Designing a nanobody against a polyketide cyclase

The target is a polyketide cyclase from Micromonosporaceae: MTTAFIPAFTTSAIVERPAPEVWARLTDWPAAPAWMPGVDSVRVEGERLTFRARGRERTGRVEVVEPGRTVVLHSAQGGVSAAYTYTCEPDGDRTRVALTADCRAGGVWRPFGGLLRAAIRRADGGQLAAFKQVVEAG

The starting nanobody, numbered sequentially like the target, is: QVQLVETGGGLVQPGGSLRLSCTASGFTAGDYLGTWYRQAPGKQRELVAVISQDGSLTNYTDSVRGRFTISRDNTKNMVYLQMNSLKPEDTAVYYCNVFNLDSWGQGTQVTVSS

Computed backbone of the complex, before any changes:
Amino acid sequence: MTTAFIPAFTTSAIVERPAPEVWARLTDWPAAPAWMPGVDSVRVEGERLTFRARGRERTGRVEVVEPGRTVVLHSAQGGVSAAYTYTCEPDGDRTRVALTADCRAGGVWRPFGGLLRAAIRRADGGQLAAFKQVVEAG
Amino acid sequence: QVQLVETGGGLVQPGGSLRLSCTASGFTAGDYLGTWYRQAPGKQRELVAVISQDGSLTNYTDSVRGRFTISRDNTKNMVYLQMNSLKPEDTAVYYCNVFNLDSWGQGTQVTVSS
């Protein structure tokens, strides 16, 4: 039996670049559309991110838990909150990057948490593979 | 220019069936979870059915499970709700939406009466 908080997905990748470089690329949010398909632009205002996708805006909040190591991207809308936790661990001259994504469903969405997790997994489960390709190409 | 248009409502007897259609324009609805809500007079709008982006997963509130079927056709940018075995308590204005869109259509009235 898993814990009460089951993530939508957990993935990892080895990026063939040193950790300081990988962290800088990961947290360069305005450049994130290159590895976040479906996102047209990201604007940063302090801890707040504004994503524009398909003519619509969504907001998120960045929480740096440990500089150089762990950052969480939070979003909340309509009784649903999501958290994307990225970690960077040095591995010699390479970097082990992990992403755990999950959501909590409240309000009218409370009975639909499993479907929300499946939707998140479908939309974003390939994100780190895309990130690896973008970082390693440049 | 984002629009959602609900059609297919009407007056039916208990036990009857209706098929609601939702036409989305100004955006690609298949990128989002599809939803149907309903709002009866004097009550809050409630979410009754949800379908995943590719249509492979569905879920329903308990009061409609087994009687309503949500489906979608992403090539037509449409979401549907097949309503069978209708009951008077299903009487409501029905609205389609996608996950957390702040824009609503006019809805379509479903009335189930003896």

All structures and binding effects described here, however plausible, are computed rather than measured.

Round 1 makes the replacements N59K/F99L in the starting design, our first reference. The binder's Asn59 hydrogen bonds to the backbone of target Pro111 and touches Phe112, while its Phe99 rests against target Val80, Trp109 and Leu116. For this variant, the interface is predicted to be weaker, and the reference stands. No reliable bound structure emerges, so the lost amide, the lost aromatic ring or both could be responsible.

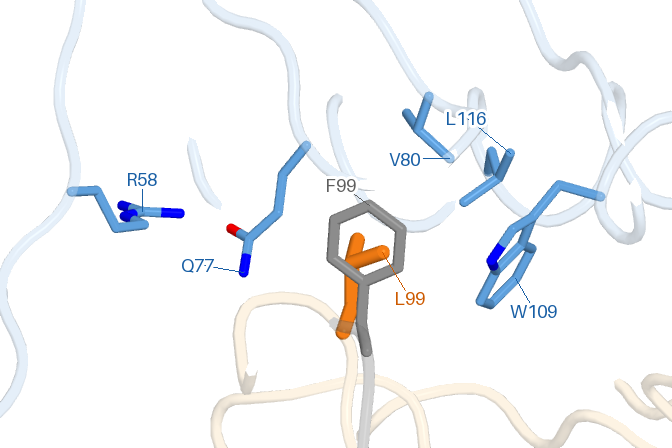
F99L is shown among target Arg58, Gln77, Val80, Trp109 and Leu116, with the old side chain gray, the new one orange and the target's residues blue. Each close-up shows one of several predicted models, with close polar atoms joined by dashes; the text goes by what most predictions agree on, which may be fewer bonds.

Round 2 tries V50E in CDR2, where the valine lies against target Trp109, Phe112 and Leu115. According to the model, V50E likely diminishes binding greatly, and it is discarded. The variant cannot be placed with confidence, but burying a carboxylate among these nonpolar side chains would probably strip away its water without offering a polar partner in return.

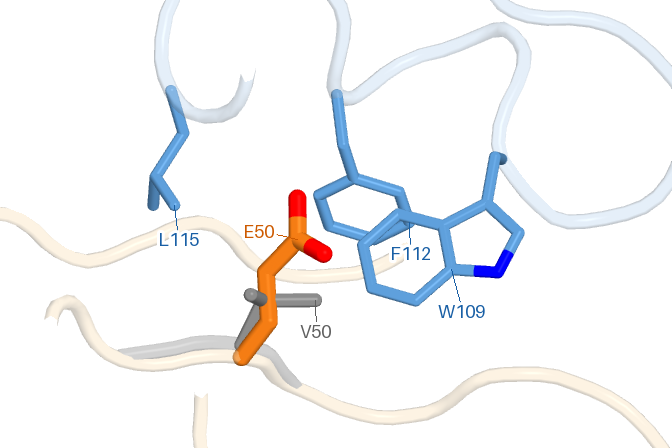
V50E is overlaid on the earlier design's pose, beside target Trp109, Phe112 and Leu115.

Round 3 combines N59P/L101V, changing the asparagine beside target Pro111 and a CDR3 leucine that leans on target Arg56. Compared with the reference, this binder shows a large loss of predicted affinity and is set aside. Its contacts are uncertain. Proline cannot donate the asparagine's hydrogen bond and may distort the backbone, although the valine could share the blame.

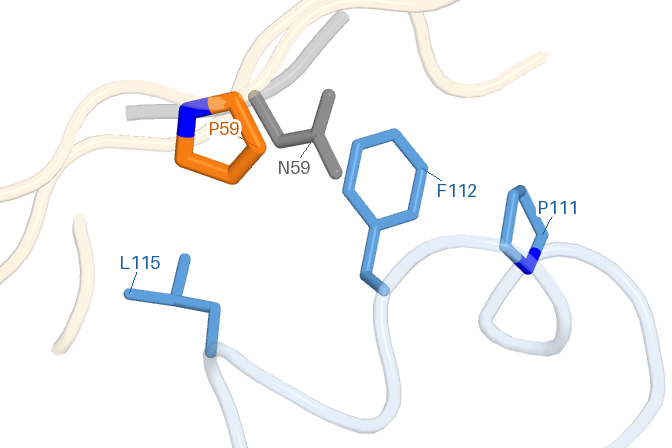
N59P is shown with target Pro111, Phe112 and Leu115.

Round 4 tests Y32F/V50L. The binder's Tyr32 only grazes target Ala53, Arg54 and Arg56, and its Val50 meets target Trp109, Phe112 and Leu115. Following these replacements, the modelled complex is about equally stable, so the reference stays. The binder shifts, bringing Phe32 against target Arg56 and Leu50 against target Val108, Trp109 and Phe112. Its Asn59 gains a hydrogen bond to the Val108 backbone, while its Asp31 loses a salt bridge to target Arg54. Such gains and losses may roughly cancel.

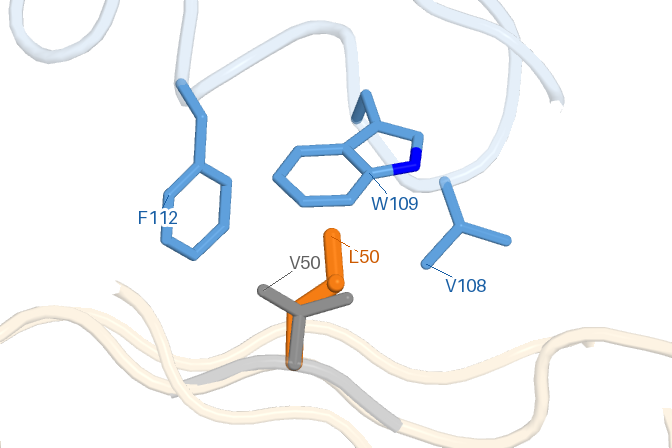
V50L is shown with target Val108, Trp109 and Phe112, the old binder overlaid on the new pose.

Round 5 introduces D31Y/L33D in CDR1. Asp31 pairs with target Arg54, and Leu33 nestles among target Trp109, Leu115, Leu116 and Ala119. Should both be replaced, recognition of the target is expected to deteriorate sharply, so neither change is kept. No dependable structure results. A charge in the leucine's nonpolar surroundings is a plausible cause, though its effect cannot be separated from that of the tyrosine.

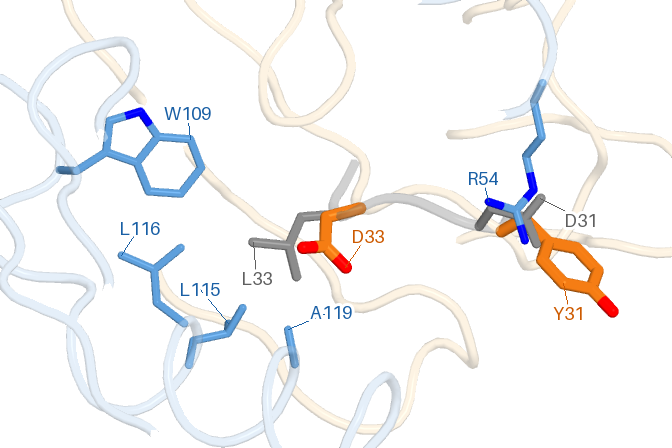
D31Y/L33D is overlaid on the earlier design's pose, near target Arg54, Trp109, Leu115, Leu116 and Ala119.

Round 6 makes L33M/N59M, replacing that same leucine and the asparagine bonded to target Pro111. For this variant, the interface is computed to hold less well, and the reference is unchanged. Met33 reaches the same target residues as the leucine, while Met59 touches target Phe112, Gly114 and Leu115 without the hydrogen bond. Losing that bond, or having to order two flexible side chains, may account for the result.

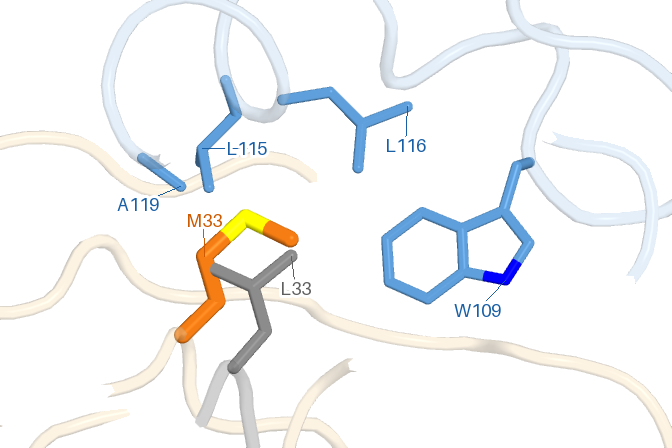
L33M is shown among target Trp109, Leu115, Leu116 and Ala119.

Round 7 tries L57F/N100D. The binder's Leu57 contacts target Leu115, and its Asn100 contacts target Gln77. From what the model says, the pair likely diminishes binding, and it is not adopted. With no trustworthy pose, the cause is open: the ring may be too bulky beside the target helix, or the new charge may be poorly accommodated.

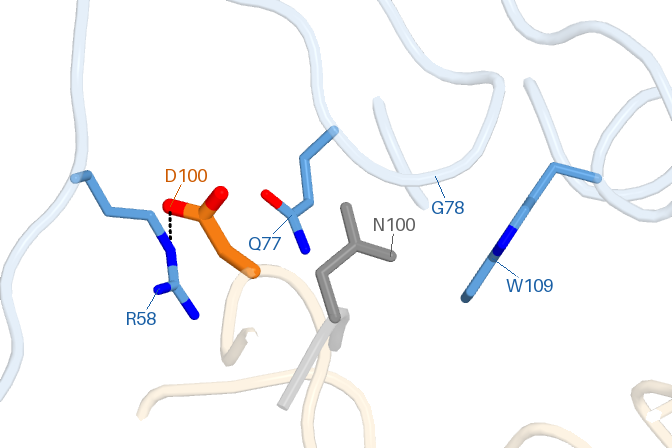
N100D is shown with target Arg58, Gln77, Gly78 and Trp109.

Round 8 tests D31S/N59L, at the binder's salt bridge to target Arg54 and its hydrogen bond to target Pro111. Relative to the reference, the binder carrying both shows a steep drop in predicted affinity and is rejected. The model gives no clear placement. Neither new side chain can reproduce the old polar interaction, but this round cannot tell which replacement matters.

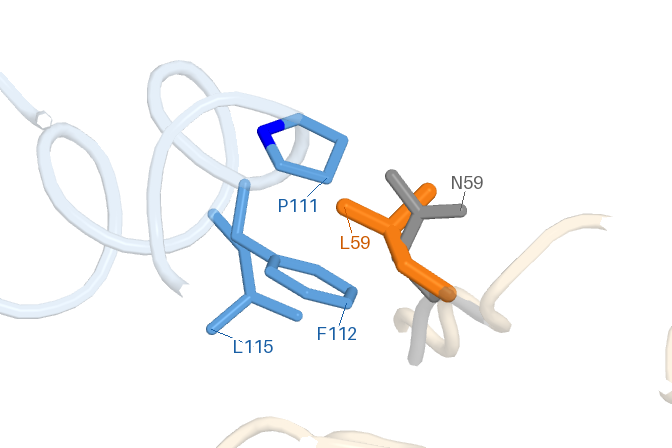
N59L is shown beside target Pro111, Phe112 and Leu115.

Round 9 combines S56G/N100D. The binder's Ser56 has no consistent contact with the target, and its Asn100 lies against target Gln77. Following S56G/N100D, the complex is predicted to be more stable, and this variant becomes the reference. Asp100 keeps the Gln77 contact and adds a salt bridge to target Arg58, although the binder's Phe99 loses touch with target Leu116. The charge pair may help, as may extra loop freedom from Gly56, which makes no steady contact. Since N100D also appears in round 7, suspicion there shifts toward L57F.

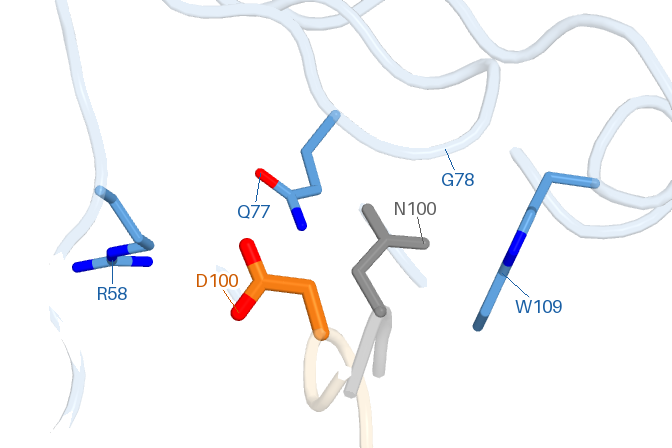
N100D is shown near target Arg58, Gln77, Gly78 and Trp109.

Round 10 introduces T58S/F99N. The binder's Thr58 just brushes target Leu115, whereas its Phe99 sits against target Val80 and Trp109. If these replacements are made, recognition is predicted to deteriorate severely, so the reference holds. No reliable contacts can be assigned. Exchanging a large hydrophobic ring for a small amide seems the likelier cause, in keeping with round 1, which also removes that ring.

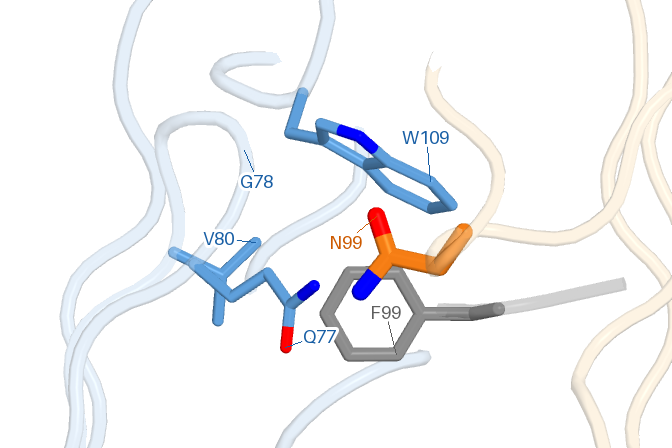
F99N is shown with target Gln77, Gly78, Val80 and Trp109.

Round 11 makes S52G/L57I in CDR2. Both old residues meet target Leu115, the serine only lightly. For this variant, the modelled interface binds less well, and the pair is dropped. Ile57 still contacts Leu115, and Gly52 has no lasting partner. These small differences do not readily explain the outcome.

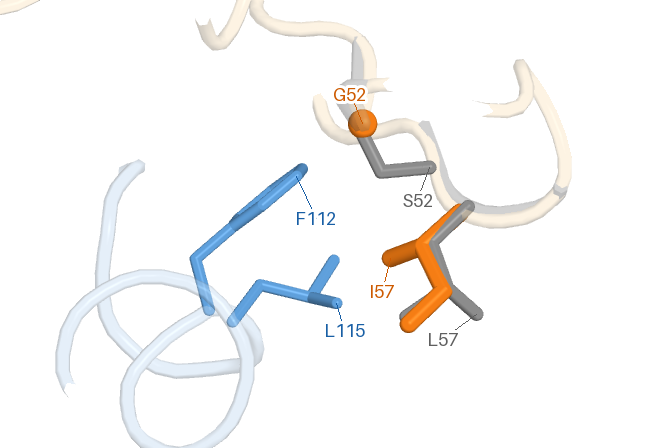
S52G/L57I is shown with target Phe112 and Leu115, the old binder overlaid on the new pose.

Round 12 tries D31G alone, at the aspartate that lies against target Arg54 and forms a salt bridge with it. The model indicates that D31G likely enhances binding, and it joins the reference. Gly31 hardly reaches Arg54, but the binder's Tyr32 now hydrogen bonds to the backbone of target Ala53, and its Phe27 settles on target Arg56. Packing is lost between binder Leu33 and target Ala119, and between binder Asp54 and target Arg122. Glycine may let CDR1 adopt a fit worth more than the salt bridge, which suggests that losing this bridge does not by itself explain rounds 5 and 8.

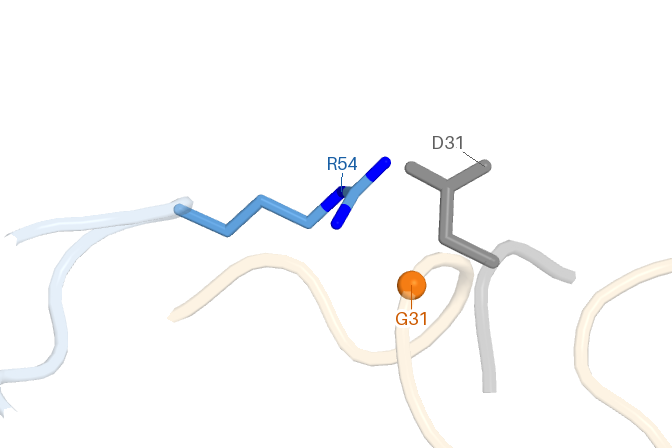
D31G is shown beside target Arg54.

Round 13 tests N59D/D100P. In the current reference, Asn59 touches target Phe112 and Leu115. The binder's Asp100 forms salt bridges with target Arg56 and Arg58, hydrogen bonds to Arg56 through its backbone, and contacts Gln77. Compared with the reference, this binder shows a gain in predicted affinity, and both replacements are carried forward. Asp59 keeps the same neighbours, Pro100 rests on target Arg58 and Gln77, and the binder's Phe27 leaves target Arg56. The contacts alone do not explain the gain. Proline may hold CDR3 in a useful shape, but neither replacement is tested separately.

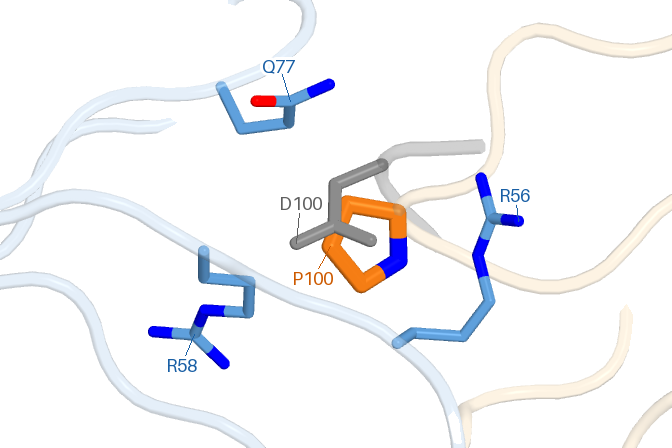
D100P is shown with target Arg56, Arg58 and Gln77.

Round 14 combines T35I/D59L. The binder's Thr35 touches target Trp109, and its Asp59 touches target Phe112 and Leu115. After these replacements, the computed complex is far less stable, and the reference is retained. There is no convincing pose to inspect. Isoleucine may crowd Trp109, and leucine at position 59 again accompanies a large loss, hinting that nonpolar neighbours do not always call for a nonpolar side chain.

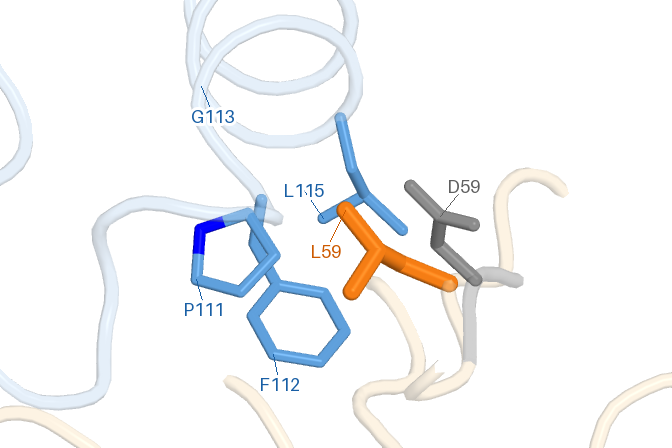
D59L is overlaid on the earlier design's pose, near target Pro111, Phe112, Gly113 and Leu115.

Round 15 introduces F99W, where the phenylalanine now contacts target Gln77, Gly78, Val80 and Trp109. Should it be made, recognition of the target is expected to deteriorate, so Phe99 stays. Trp99 retains Val80 and Trp109 but loses Gln77 and Gly78, and the bond from binder Tyr32 to target Ala53 disappears. The larger ring probably fits this site less well and disturbs the neighbouring loop.

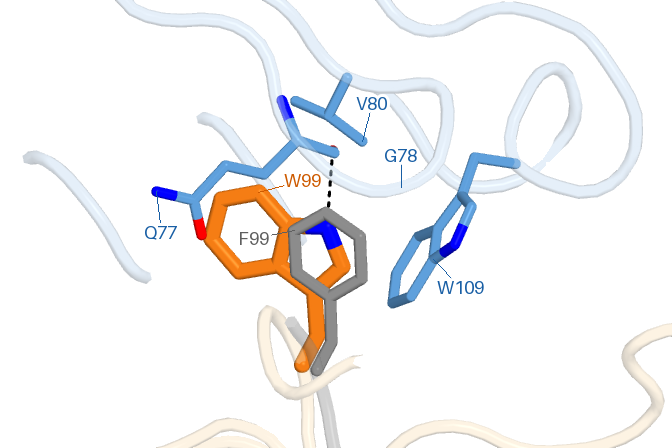
F99W is shown among target Gln77, Gly78, Val80 and Trp109.

Round 16 makes L57V/L101G. The binder's Leu57 now lies along target Leu115, Ala118 and Arg122, and its Leu101 leans on target Arg56. For this variant, the interface is predicted to bind better, making it the reference. Val57 preserves the leucine's contacts, Gly101 only skims target Arg56 and Gln77, and the binder's Phe27 returns to Arg56. Removing the side chain at 101 may make room around that arginine, though the compact valine could also contribute.

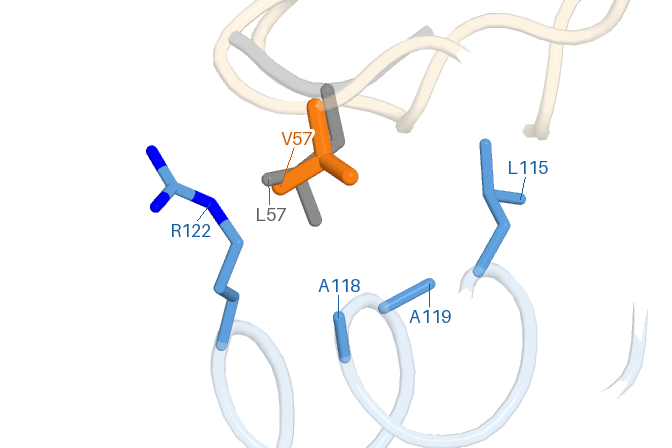
L57V is shown with target Leu115, Ala118, Ala119 and Arg122.

The best design overall carries D31G/S56G/L57V/N59D/N100P/L101G. It is predicted to bind far better than the start, with a confidently modelled interface.

Its sequence is: QVQLVETGGGLVQPGGSLRLSCTASGFTAGGYLGTWYRQAPGKQRELVAVISQDGGVTDYTDSVRGRFTISRDNTKNMVYLQMNSLKPEDTAVYYCNVFPGDSWGQGTQVTVSS

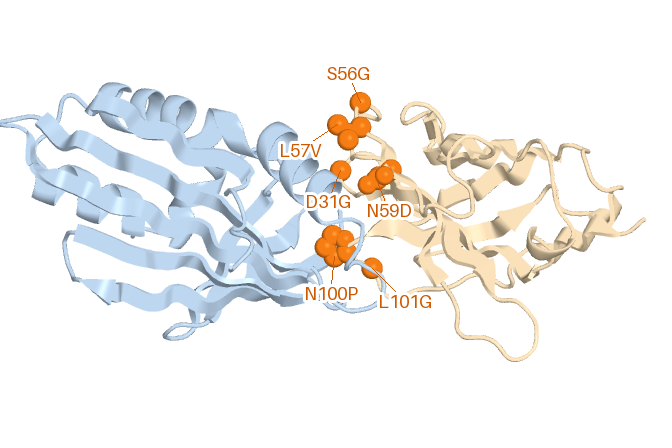
The whole final complex is shown with the target pale blue, the binder pale orange and the side chains that differ from the start as orange spheres.

The predictions favor a binder that covers the target's hydrophobic patch of Val108, Trp109, Phe112 and Leu115 with modest, uncharged side chains, here Leu33, Thr35, Leu47, Val50 and Thr61. Phenylalanine is preferred at binder position 99, where it spans target Gln77, Val80 and Trp109. Along the target helix, the binder's Val57 supplies compact packing and its Asp54 pairs with target Arg122. Position 59 appears to suit a short polar residue, aspartate or asparagine, although it is never varied alone.

Around target Arg54 and Arg56, the predictions favor aromatic contacts from the binder's Phe27 and Tyr32, a hydrogen bond from Tyr32 to the target's Ala53 backbone, and a salt bridge from binder Asp102 to Arg56. Glycine at 31 helps, and glycine at 56 and 101 and proline at 100 each belong to a favored pair, suggesting that loop shape can outweigh an individual salt bridge. The clearest things to avoid are glutamate at 50 and tryptophan at 99. Paired replacements also argue, less firmly, against a charge at 33, extra bulk at 35 or 57, long or nonpolar residues at 59, and smaller side chains at 99.